Researcher: The target is an AlpA family transcriptional regulator from Hyphomicrobiales, possibly just one domain of it: MPRTSGRIETISWVPRGLCKEEAAYYIGVGTTKFDELVADRRMPRGKKIDGRIVWDRVQLDMAFSDLAEAGENAIDAALRKAG

The starting binder is an antibody Fv: VH: EVQLVESGGGLVQPGGSLRLSCAASGFTFSDYDMNWVRQAPGKGLEWVGEIQEKYHGYTTHYAESVKGRFTISRDDSKNSLYLQMNSLKTEDTAVYYCARFPYPDGYTTDPEYRKAPWGQGTTVTVSS VL: DIVMTQTPLSLSVTPGQPASISCKSSQSLLRSKAPTPLNWVLQKPGQSPQRLIYEVSKRDSGVPDRFSGSGSGTDFTLKISRVEAEDVGVYYCMQQRAHSTFGQGTKLEIK

Modelled complex:
Amino acid sequence: MPRTSGRIETISWVPRGLCKEEAAYYIGVGTTKFDELVADRRMPRGKKIDGRIVWDRVQLDMAFSDLAEAGENAIDAALRKAG
Amino acid sequence: EVQLVESGGGLVQPGGSLRLSCAASGFTFSDYDMNWVRQAPGKGLEWVGEIQEKYHGYTTHYAESVKGRFTISRDDSKNSLYLQMNSLKTEDTAVYYCARFPYPDGYTTDPEYRKAPWGQGTTVTVSS
Amino acid sequence: DIVMTQTPLSLSVTPGQPASISCKSSQSLLRSKAPTPLNWVLQKPGQSPQRLIYEVSKRDSGVPDRFSGSGSGTDFTLKISRVEAEDVGVYYCMQQRAHSTFGQGTKLEIK
Repeated sequence: MPRTSGRIETISWVPRGLCKEEAAYYIGVGTTKFDELVADRRMPRGKKIDGRIVWDRVQLDMAFSDLAEAGENAIDAALRKAG
Repeated sequence: EVQLVESGGGLVQPGGSLRLSCAASGFTFSDYDMNWVRQAPGKGLEWVGEIQEKYHGYTTHYAESVKGRFTISRDDSKNSLYLQMNSLKTEDTAVYYCARFPYPDGYTTDPEYRKAPWGQGTTVTVSS
Repeated sequence: DIVMTQTPLSLSVTPGQPASISCKSSQSLLRSKAPTPLNWVLQKPGQSPQRLIYEVSKRDSGVPDRFSGSGSGTDFTLKISRVEAEDVGVYYCMQQRAHSTFGQGTKLEIK
């Protein structure tokens, strides 16, 4: 009698909560750049959970969508701190 | 219960310096961003700057009109916010308010985080 | 900086009549799938400022339902359905999309 396992390893879970290193990696920057993006509100803050700071991946997706695609105004404004 | 009280205002000559304080009570000060806002006589509100809370590195941001002259700092152990003003100009004459502005993240449902208290202000006069 | 422009700068209203204040931003305050960080602040005569409305249309605790906010993108409106004597003061819009900036203020008086 053959056994077939529904292998969990063929399904990857996409984490909802990310530490700083994972959050920076997720949006494609280093942690220093990520800290800058958070400080100037281009990226969301992490949530405080019992002394840890954890980023919500859904919030990162929404903030990333707010960055201009090829639009110069948002990127230029952010680089000049135009707000 | 939440209170913000500014102090340190006064008369100062152009080119002078002054340090304002804001005493906070009734909330966990280290968890909140703090802001300075000013209002020149007979004029509207002007944001001066912010200092971010402990878990986001105490990062500061300033309005262009004060950048390089004003420095915001805080001492969480004393529940105090500070504004160091250097190279003062007559156009810096104003009532200075400290205020707590909720961070606009959209996910916070805690009624305490949504409160946006202001102090009563302290007057700075820059005059010859 | 994002510039906030209010119109009118002054309003004189008969008690019981409606009032409407416009606020325009120099850049869109819209965020993808997140609330727009546009606030309304009232400064009554002789008092410190106090926030009335956040996230465009949400009233702070204790703010009467005759106050309503609306708008999207760059265009926002504060409406008072029936002005009362206690409503006098200066109304500011304030954005928090990129740091914070205020409109010039709209002074509301009773006629």

How does it sit on the target?

Modeller: The prediction does not settle on a reliable placement for it. Every structure here is computed, and every verdict on binding is inferred from those structures, not measured. Residues are numbered sequentially along each chain, and each variant is compared with the incumbent, the best design so far.

Researcher: Which word fits the predicted binding of the heavy-chain H56Y variant: stronger or weaker?

Modeller: Stronger, and it becomes the incumbent. The new tyrosine, in CDR-H2, lies against target Val38, Arg45 and Ile53 and hydrogen-bonds to the backbone of target Gly46. Its larger ring and hydroxyl plausibly suit a patch that mixes nonpolar surface with exposed backbone, though the uncertain starting pose leaves no histidine contacts to compare.

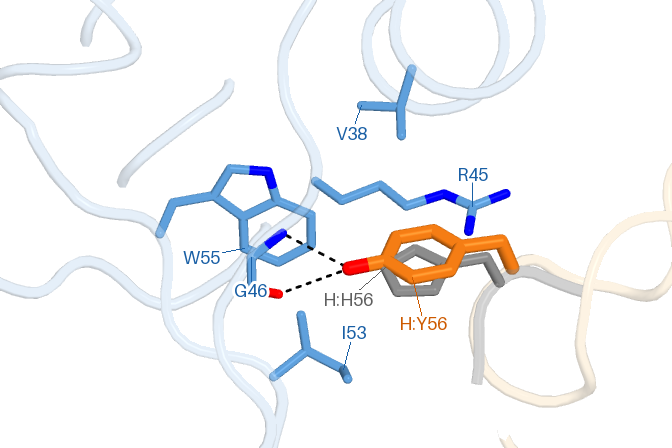
Heavy-chain H56Y, with the old side chain in gray, the new one in orange, and target Val38, Arg45, Gly46, Ile53 and Trp55 in blue. Each close-up shows one of several predicted models, with close polar atoms joined by dashes; the text goes by what most predictions agree on, which may be fewer bonds.

Researcher: Is it true, as my colleague thinks, that heavy-chain Y103D binds more poorly than the incumbent?

Modeller: No, predicted binding is comparable, so the incumbent stays. This CDR-H3 tyrosine rests against target Arg41 and Arg45, and aspartate forms salt bridges with both. Heavy-chain Asp33 also gains a bridge to target Arg41, while heavy-chain Tyr107 leaves target Gln59. Charge pairing seems to make up for the missing ring.

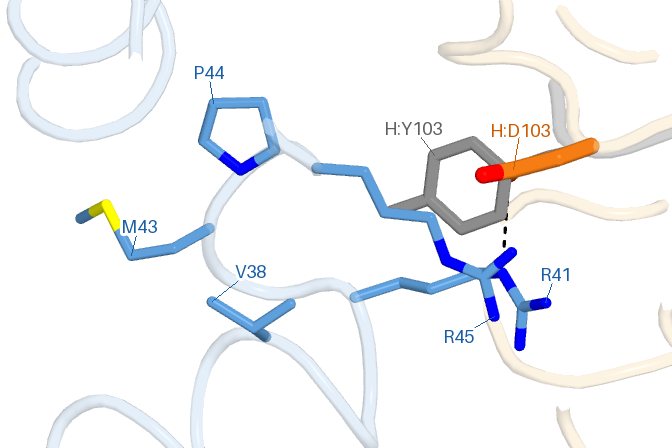
Heavy-chain Y103D beside target Val38, Arg41, Met43, Pro44 and Arg45.

Researcher: Does heavy-chain E53D leave binding intact?

Modeller: No, it is predicted to impair binding, and the glutamate stays. Either acid at this CDR-H2 position pairs with target Arg45 and Lys48, so the local contacts do not explain the drop. Farther away, heavy-chain Trp47 and Tyr62 lose target Ala82, and light-chain Gln27 loses target Ala74, but whether that matters is unclear.

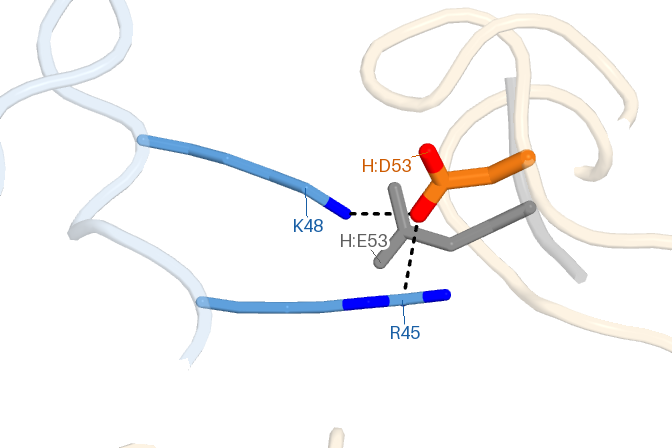
Heavy-chain E53D with target Arg45 and Lys48.

Researcher: Pick the word for light-chain K33F: stronger or weaker?

Modeller: Stronger in the prediction, and the replacement is carried forward. Lysine at this CDR-L1 position touches only target Met62. Phenylalanine nestles against target Pro44, Gln59, Met62 and Ala63, and its backbone hydrogen-bonds to that glutamine. The ring probably suits this largely nonpolar patch better than a flexible, charged side chain. The backbone of light-chain His99 also gains a hydrogen bond to target Arg41, while several heavy-chain contacts with target Ala82 and Gly83 disappear.

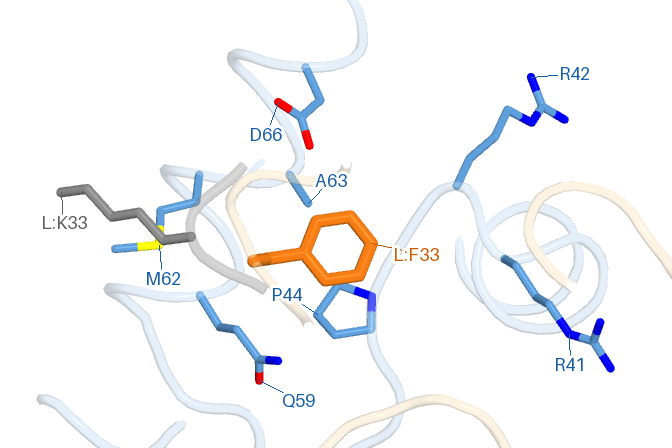
Light-chain K33F, with the old binder laid onto the new pose, near target Pro44, Gln59, Met62 and Ala63.

Researcher: My colleague expects heavy-chain Y103H to bind more poorly than the incumbent. Do you agree?

Modeller: No, modelled binding is similar, and the tyrosine is retained. Histidine keeps the contact with target Arg45 but gives up the one with Arg41, while heavy-chain Asp105 gains a hydrogen bond to the backbone of target Arg45. A smaller ring appears adequate here.

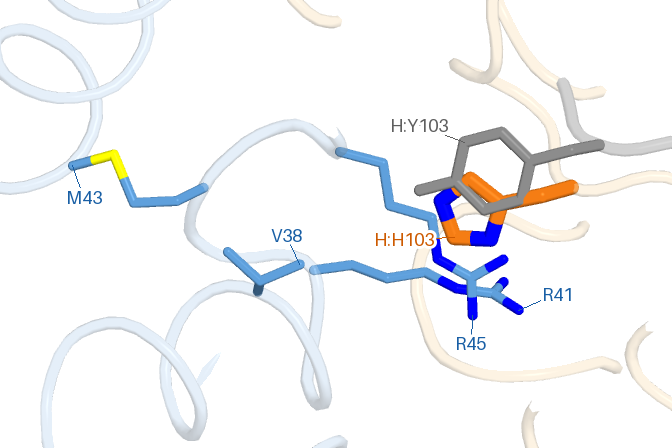
Heavy-chain Y103H among target Val38, Arg41, Met43 and Arg45.

Researcher: Does binding hold up with heavy-chain D33R?

Modeller: Yes, it is predicted to be essentially untouched, and the incumbent stands. The CDR-H1 aspartate forms a salt bridge with target Arg45, whereas arginine puts positive charge near target Arg41 and Arg45. Heavy-chain Glu53 also loses its bridge to target Lys48. New hydrogen bonds, from heavy-chain Gln52 to target Arg45 and from the heavy-chain Tyr55 backbone to target Lys20, may offset these costs.

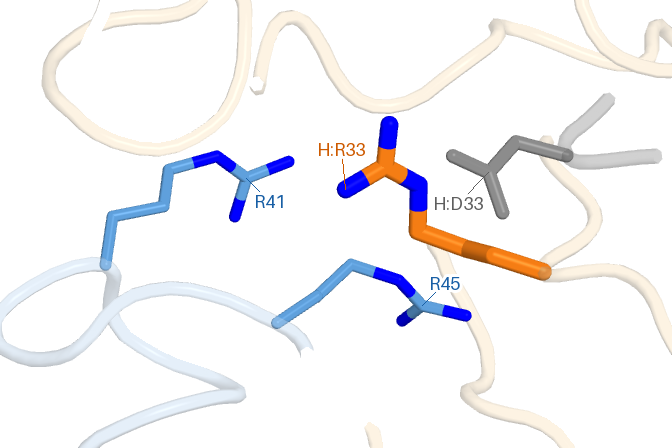
Heavy-chain D33R next to target Arg41 and Arg45.

Researcher: Is binding stronger or weaker with heavy-chain E50W?

Modeller: Weaker, by prediction, so it is set aside. This CDR-H2 glutamate makes a salt bridge with target Arg41; tryptophan merely leans on that arginine. Heavy-chain Gln52, Thr59 and His61 all lose hold of target Ala39, although heavy-chain Tyr55 picks up target Gly51. The likely cost is a lost charge pair combined with bulk that disturbs the neighbours.

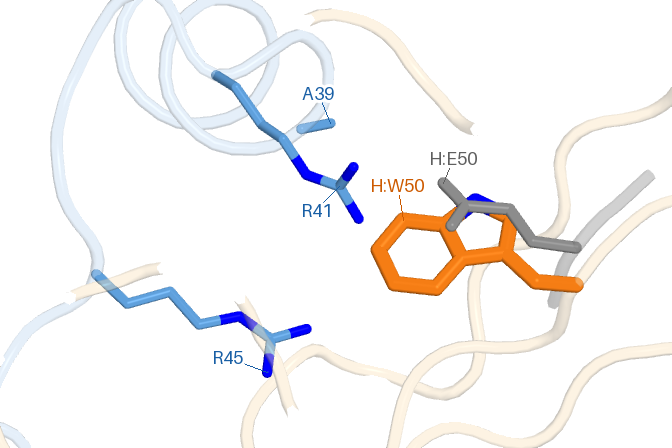
Heavy-chain E50W with target Ala39, Arg41 and Arg45.

Researcher: Is my colleague right that heavy-chain Y107E binds less well than the incumbent?

Modeller: No, computed binding is comparable, and nothing is carried forward. The CDR-H3 tyrosine lies against target Lys47 and Gln59, while glutamate only grazes the lysine. That ring's packing seems to contribute little in this design.

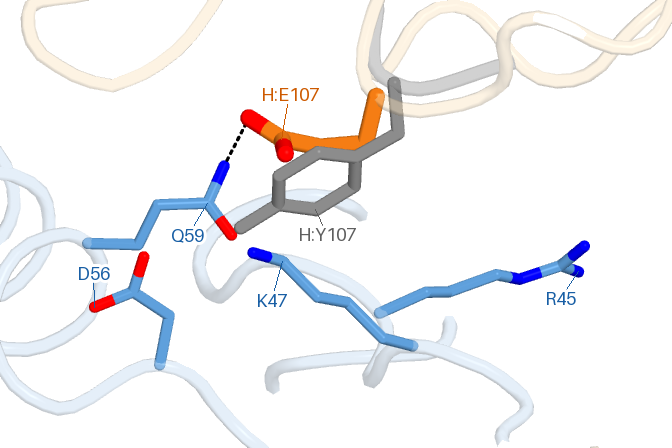
Heavy-chain Y107E near target Arg45, Lys47, Asp56 and Gln59.

Researcher: Does light-chain F33T leave binding intact?

Modeller: No, predicted binding suffers, so phenylalanine stays. Threonine preserves the backbone hydrogen bond to target Gln59 and still touches target Gln59, Met62 and Ala63, but it does not reach Pro44. Heavy-chain Tyr107 gains a hydrogen bond to the backbone of target Arg45, apparently too little to compensate for covering less of the patch.

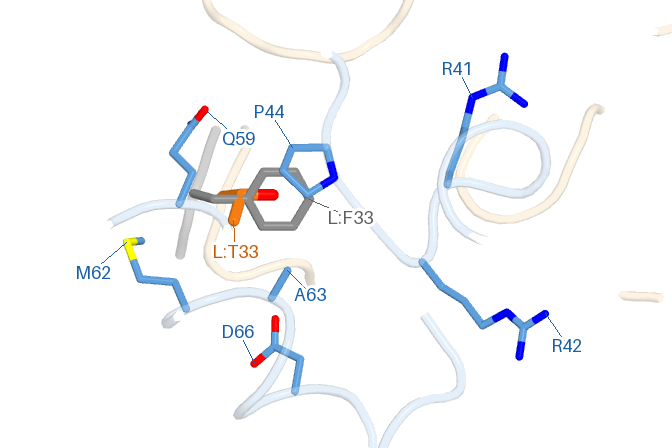
Light-chain F33T beside target Pro44, Gln59, Met62 and Ala63.

Researcher: Which describes binding for light-chain S100K: stronger or weaker?

Modeller: Weaker, as modelled, and the incumbent remains. The CDR-L3 serine has no consistent contact with the target. Lysine brings a positive charge close to target Arg41, and light-chain His99 loses its backbone hydrogen bond to that residue. Repulsion is a reasonable explanation, seemingly outweighing new contacts of light-chain Ile2, Gln27 and Arg97 with target Ile75.

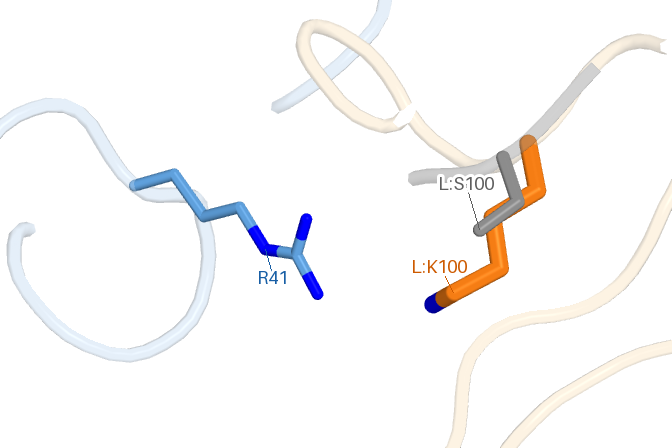
Light-chain S100K with target Arg41.

Researcher: My colleague thinks heavy-chain D105S binds more poorly than the incumbent. What is your opinion?

Modeller: The two are predicted to bind about equally, so the aspartate stays. It sits in CDR-H3 and only brushes target Gln59, and serine makes no lasting contact. There seems to be little to lose.

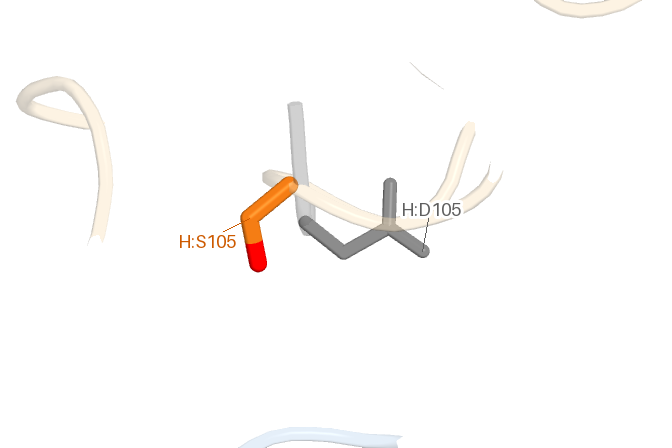
Heavy-chain D105S, with no target residue close enough to be drawn.

Researcher: Is binding preserved with light-chain Q96L?

Modeller: Yes, it is essentially unchanged in the prediction, and the incumbent holds. Both glutamine and leucine at this CDR-L3 position hydrogen-bond to target Arg41 through their backbone, which probably explains why the swap matters so little.

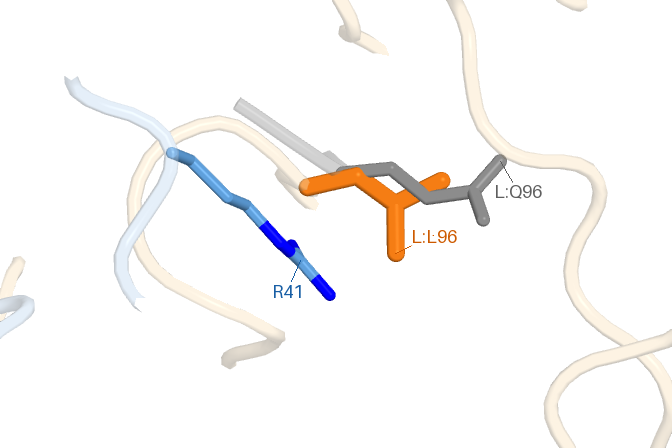
Light-chain Q96L next to target Arg41.

Researcher: Stronger or weaker for the light-chain F33R variant?

Modeller: Predicted binding is weaker, and the replacement is dropped. Arginine touches only target Met62, forfeiting the ring's contacts with target Pro44, Gln59 and Ala63 as well as the backbone hydrogen bond. It resembles the original lysine, suggesting that long, positively charged side chains cover this patch poorly.

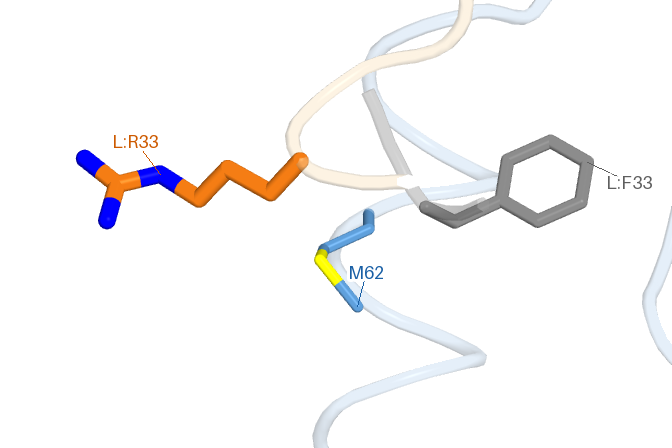
Light-chain F33R near target Met62, with the old binder laid onto the new pose.

Researcher: Does light-chain R97G bind more poorly than the incumbent, as my colleague supposes?

Modeller: No, it is predicted to bind more strongly and becomes the incumbent. The CDR-L3 arginine makes only glancing contact with target Arg41, whereas the glycine backbone hydrogen-bonds to it, in place of the bonds from light-chain Gln96 and His99. Light-chain Ala98 now meets target Asp40, and heavy-chain Tyr107 hydrogen-bonds to the backbone of target Arg45 and Gly46, though light-chain Phe33 stops packing against target Gln59. Removing a bulky positive side chain may let the loop settle beside the target's arginine.

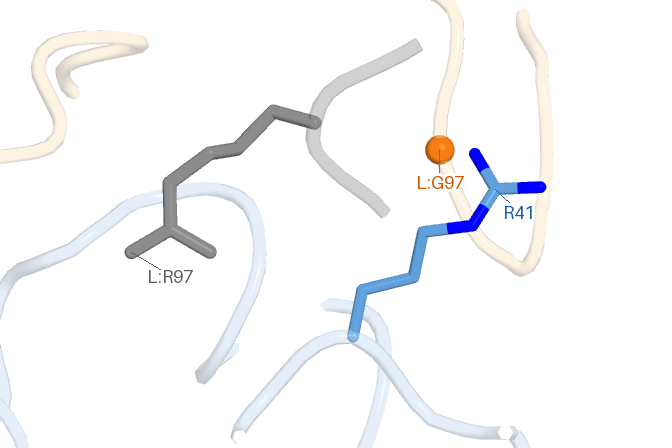
Light-chain R97G near target Arg41, with the old binder laid onto the new pose.

Researcher: Does heavy-chain Y103A leave binding intact?

Modeller: No, it impairs modelled binding, so tyrosine stays. Alanine still touches target Arg45 but not Arg41. Despite gains by heavy-chain Asp33 and Asp105, heavy-chain Asp31, Tyr56 and Tyr107 lose contacts with target Lys48, Trp55 and Arg45, respectively. Histidine and aspartate are tolerated in earlier incumbents, so the position may need either a ring or a negative charge, and alanine offers neither.

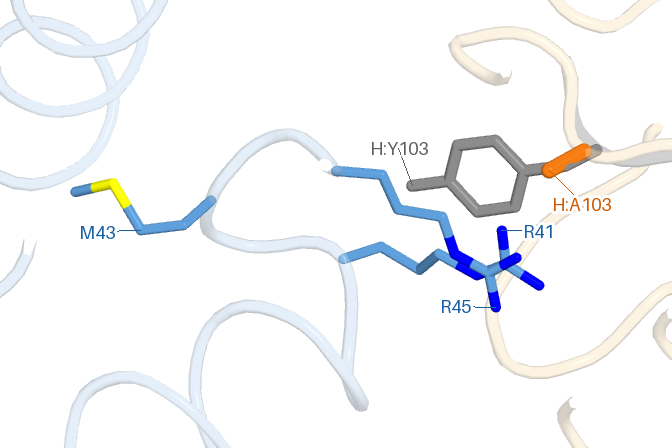
Heavy-chain Y103A among target Arg41, Met43 and Arg45.

Researcher: Would you call binding stronger or weaker for light-chain L29S?

Modeller: Neither; it is predicted to be about equal, and the incumbent stays. This CDR-L1 position makes no persistent target contact as leucine or as serine. Light-chain Phe33 gains a contact with target Met43, without evident benefit.

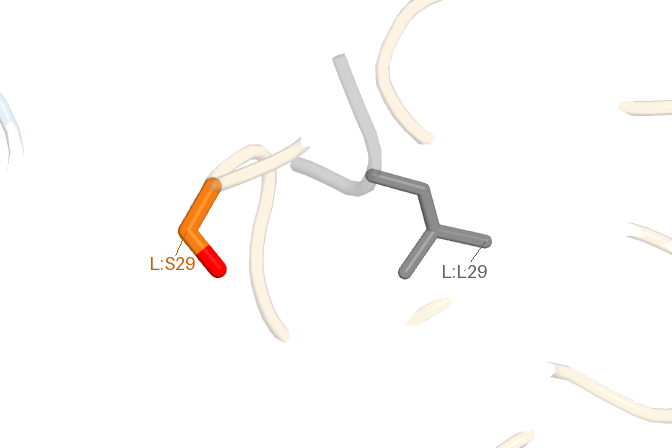
Light-chain L29S, with the old binder laid onto the new pose and no target residue near enough to be drawn.

Researcher: My colleague suspects that light-chain S32L binds less well than the incumbent. Is that so?

Modeller: No, computed binding is comparable, and the serine is kept. From CDR-L1, it hydrogen-bonds to the backbone of target Met62 and, through both side chain and backbone, to target Asp66. Leucine keeps the bond made by its own backbone and rests against both residues. The pose shifts, and heavy-chain Tyr56 loses target Trp55. Packing may be substituting for the hydroxyl's bonds.

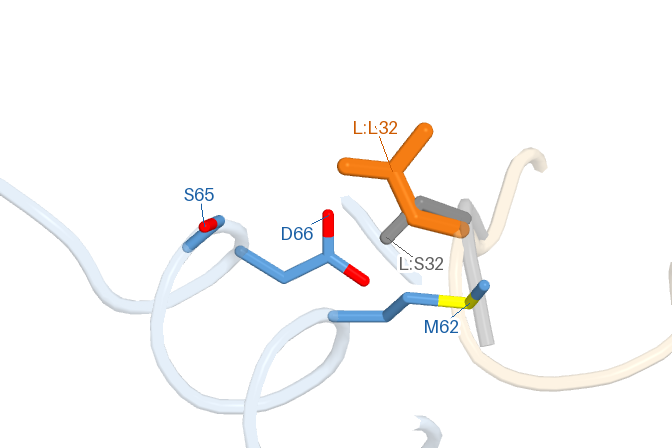
Light-chain S32L beside target Met62, Ser65 and Asp66.

Researcher: Does binding hold up with heavy-chain E53K?

Modeller: Yes, predicted binding is essentially untouched, and the incumbent stands. The glutamate's salt bridges with target Arg45 and Lys48 vanish, and lysine puts a like charge near that arginine. The contacts do not explain why this reversal is tolerated when the conservative aspartate, in an earlier incumbent, is not.

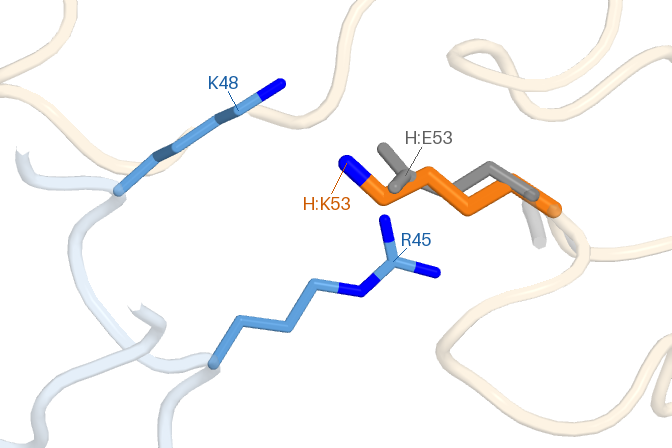
Heavy-chain E53K with target Arg45 and Lys48.

Researcher: Which design is best overall?

Modeller: The one carrying heavy-chain H56Y with light-chain K33F and R97G. It is predicted to bind far better than the start, with a confidently modelled interface. Its sequence is: VH: EVQLVESGGGLVQPGGSLRLSCAASGFTFSDYDMNWVRQAPGKGLEWVGEIQEKYYGYTTHYAESVKGRFTISRDDSKNSLYLQMNSLKTEDTAVYYCARFPYPDGYTTDPEYRKAPWGQGTTVTVSS VL: DIVMTQTPLSLSVTPGQPASISCKSSQSLLRSFAPTPLNWVLQKPGQSPQRLIYEVSKRDSGVPDRFSGSGSGTDFTLKISRVEAEDVGVYYCMQQGAHSTFGQGTKLEIK

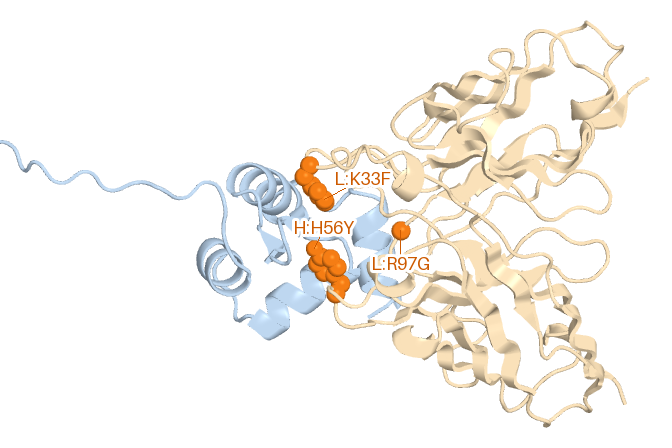
The whole final complex, with the target in pale blue, the binder in pale orange and the side chains that differ from the start as orange spheres.

Researcher: What does this target want from a binder?

Modeller: The predictions favor two aromatic anchors. One is tyrosine at heavy-chain 56, which in the final design lies against target Val38, Arg45 and Trp55 and hydrogen-bonds to the Gly46 backbone. The other is phenylalanine at light-chain 33, covering target Pro44, Met62 and Ala63, where lysine, arginine and threonine all do less well.

Around target Arg41, they favor glutamate at heavy-chain 50 for a salt bridge, glycine at light-chain 97 for a backbone hydrogen bond, and a ring or an acid at heavy-chain 103, which also meets target Arg45. They argue against tryptophan at heavy-chain 50, alanine at heavy-chain 103 and positive side chains at light-chain 97 and 100.

Charge matching is not a blanket rule, however: heavy-chain 33 and 53 each tolerate reversal in the predictions, although glutamate is favored over aspartate at 53. A modelled salt bridge alone does not show that a position carries the interface.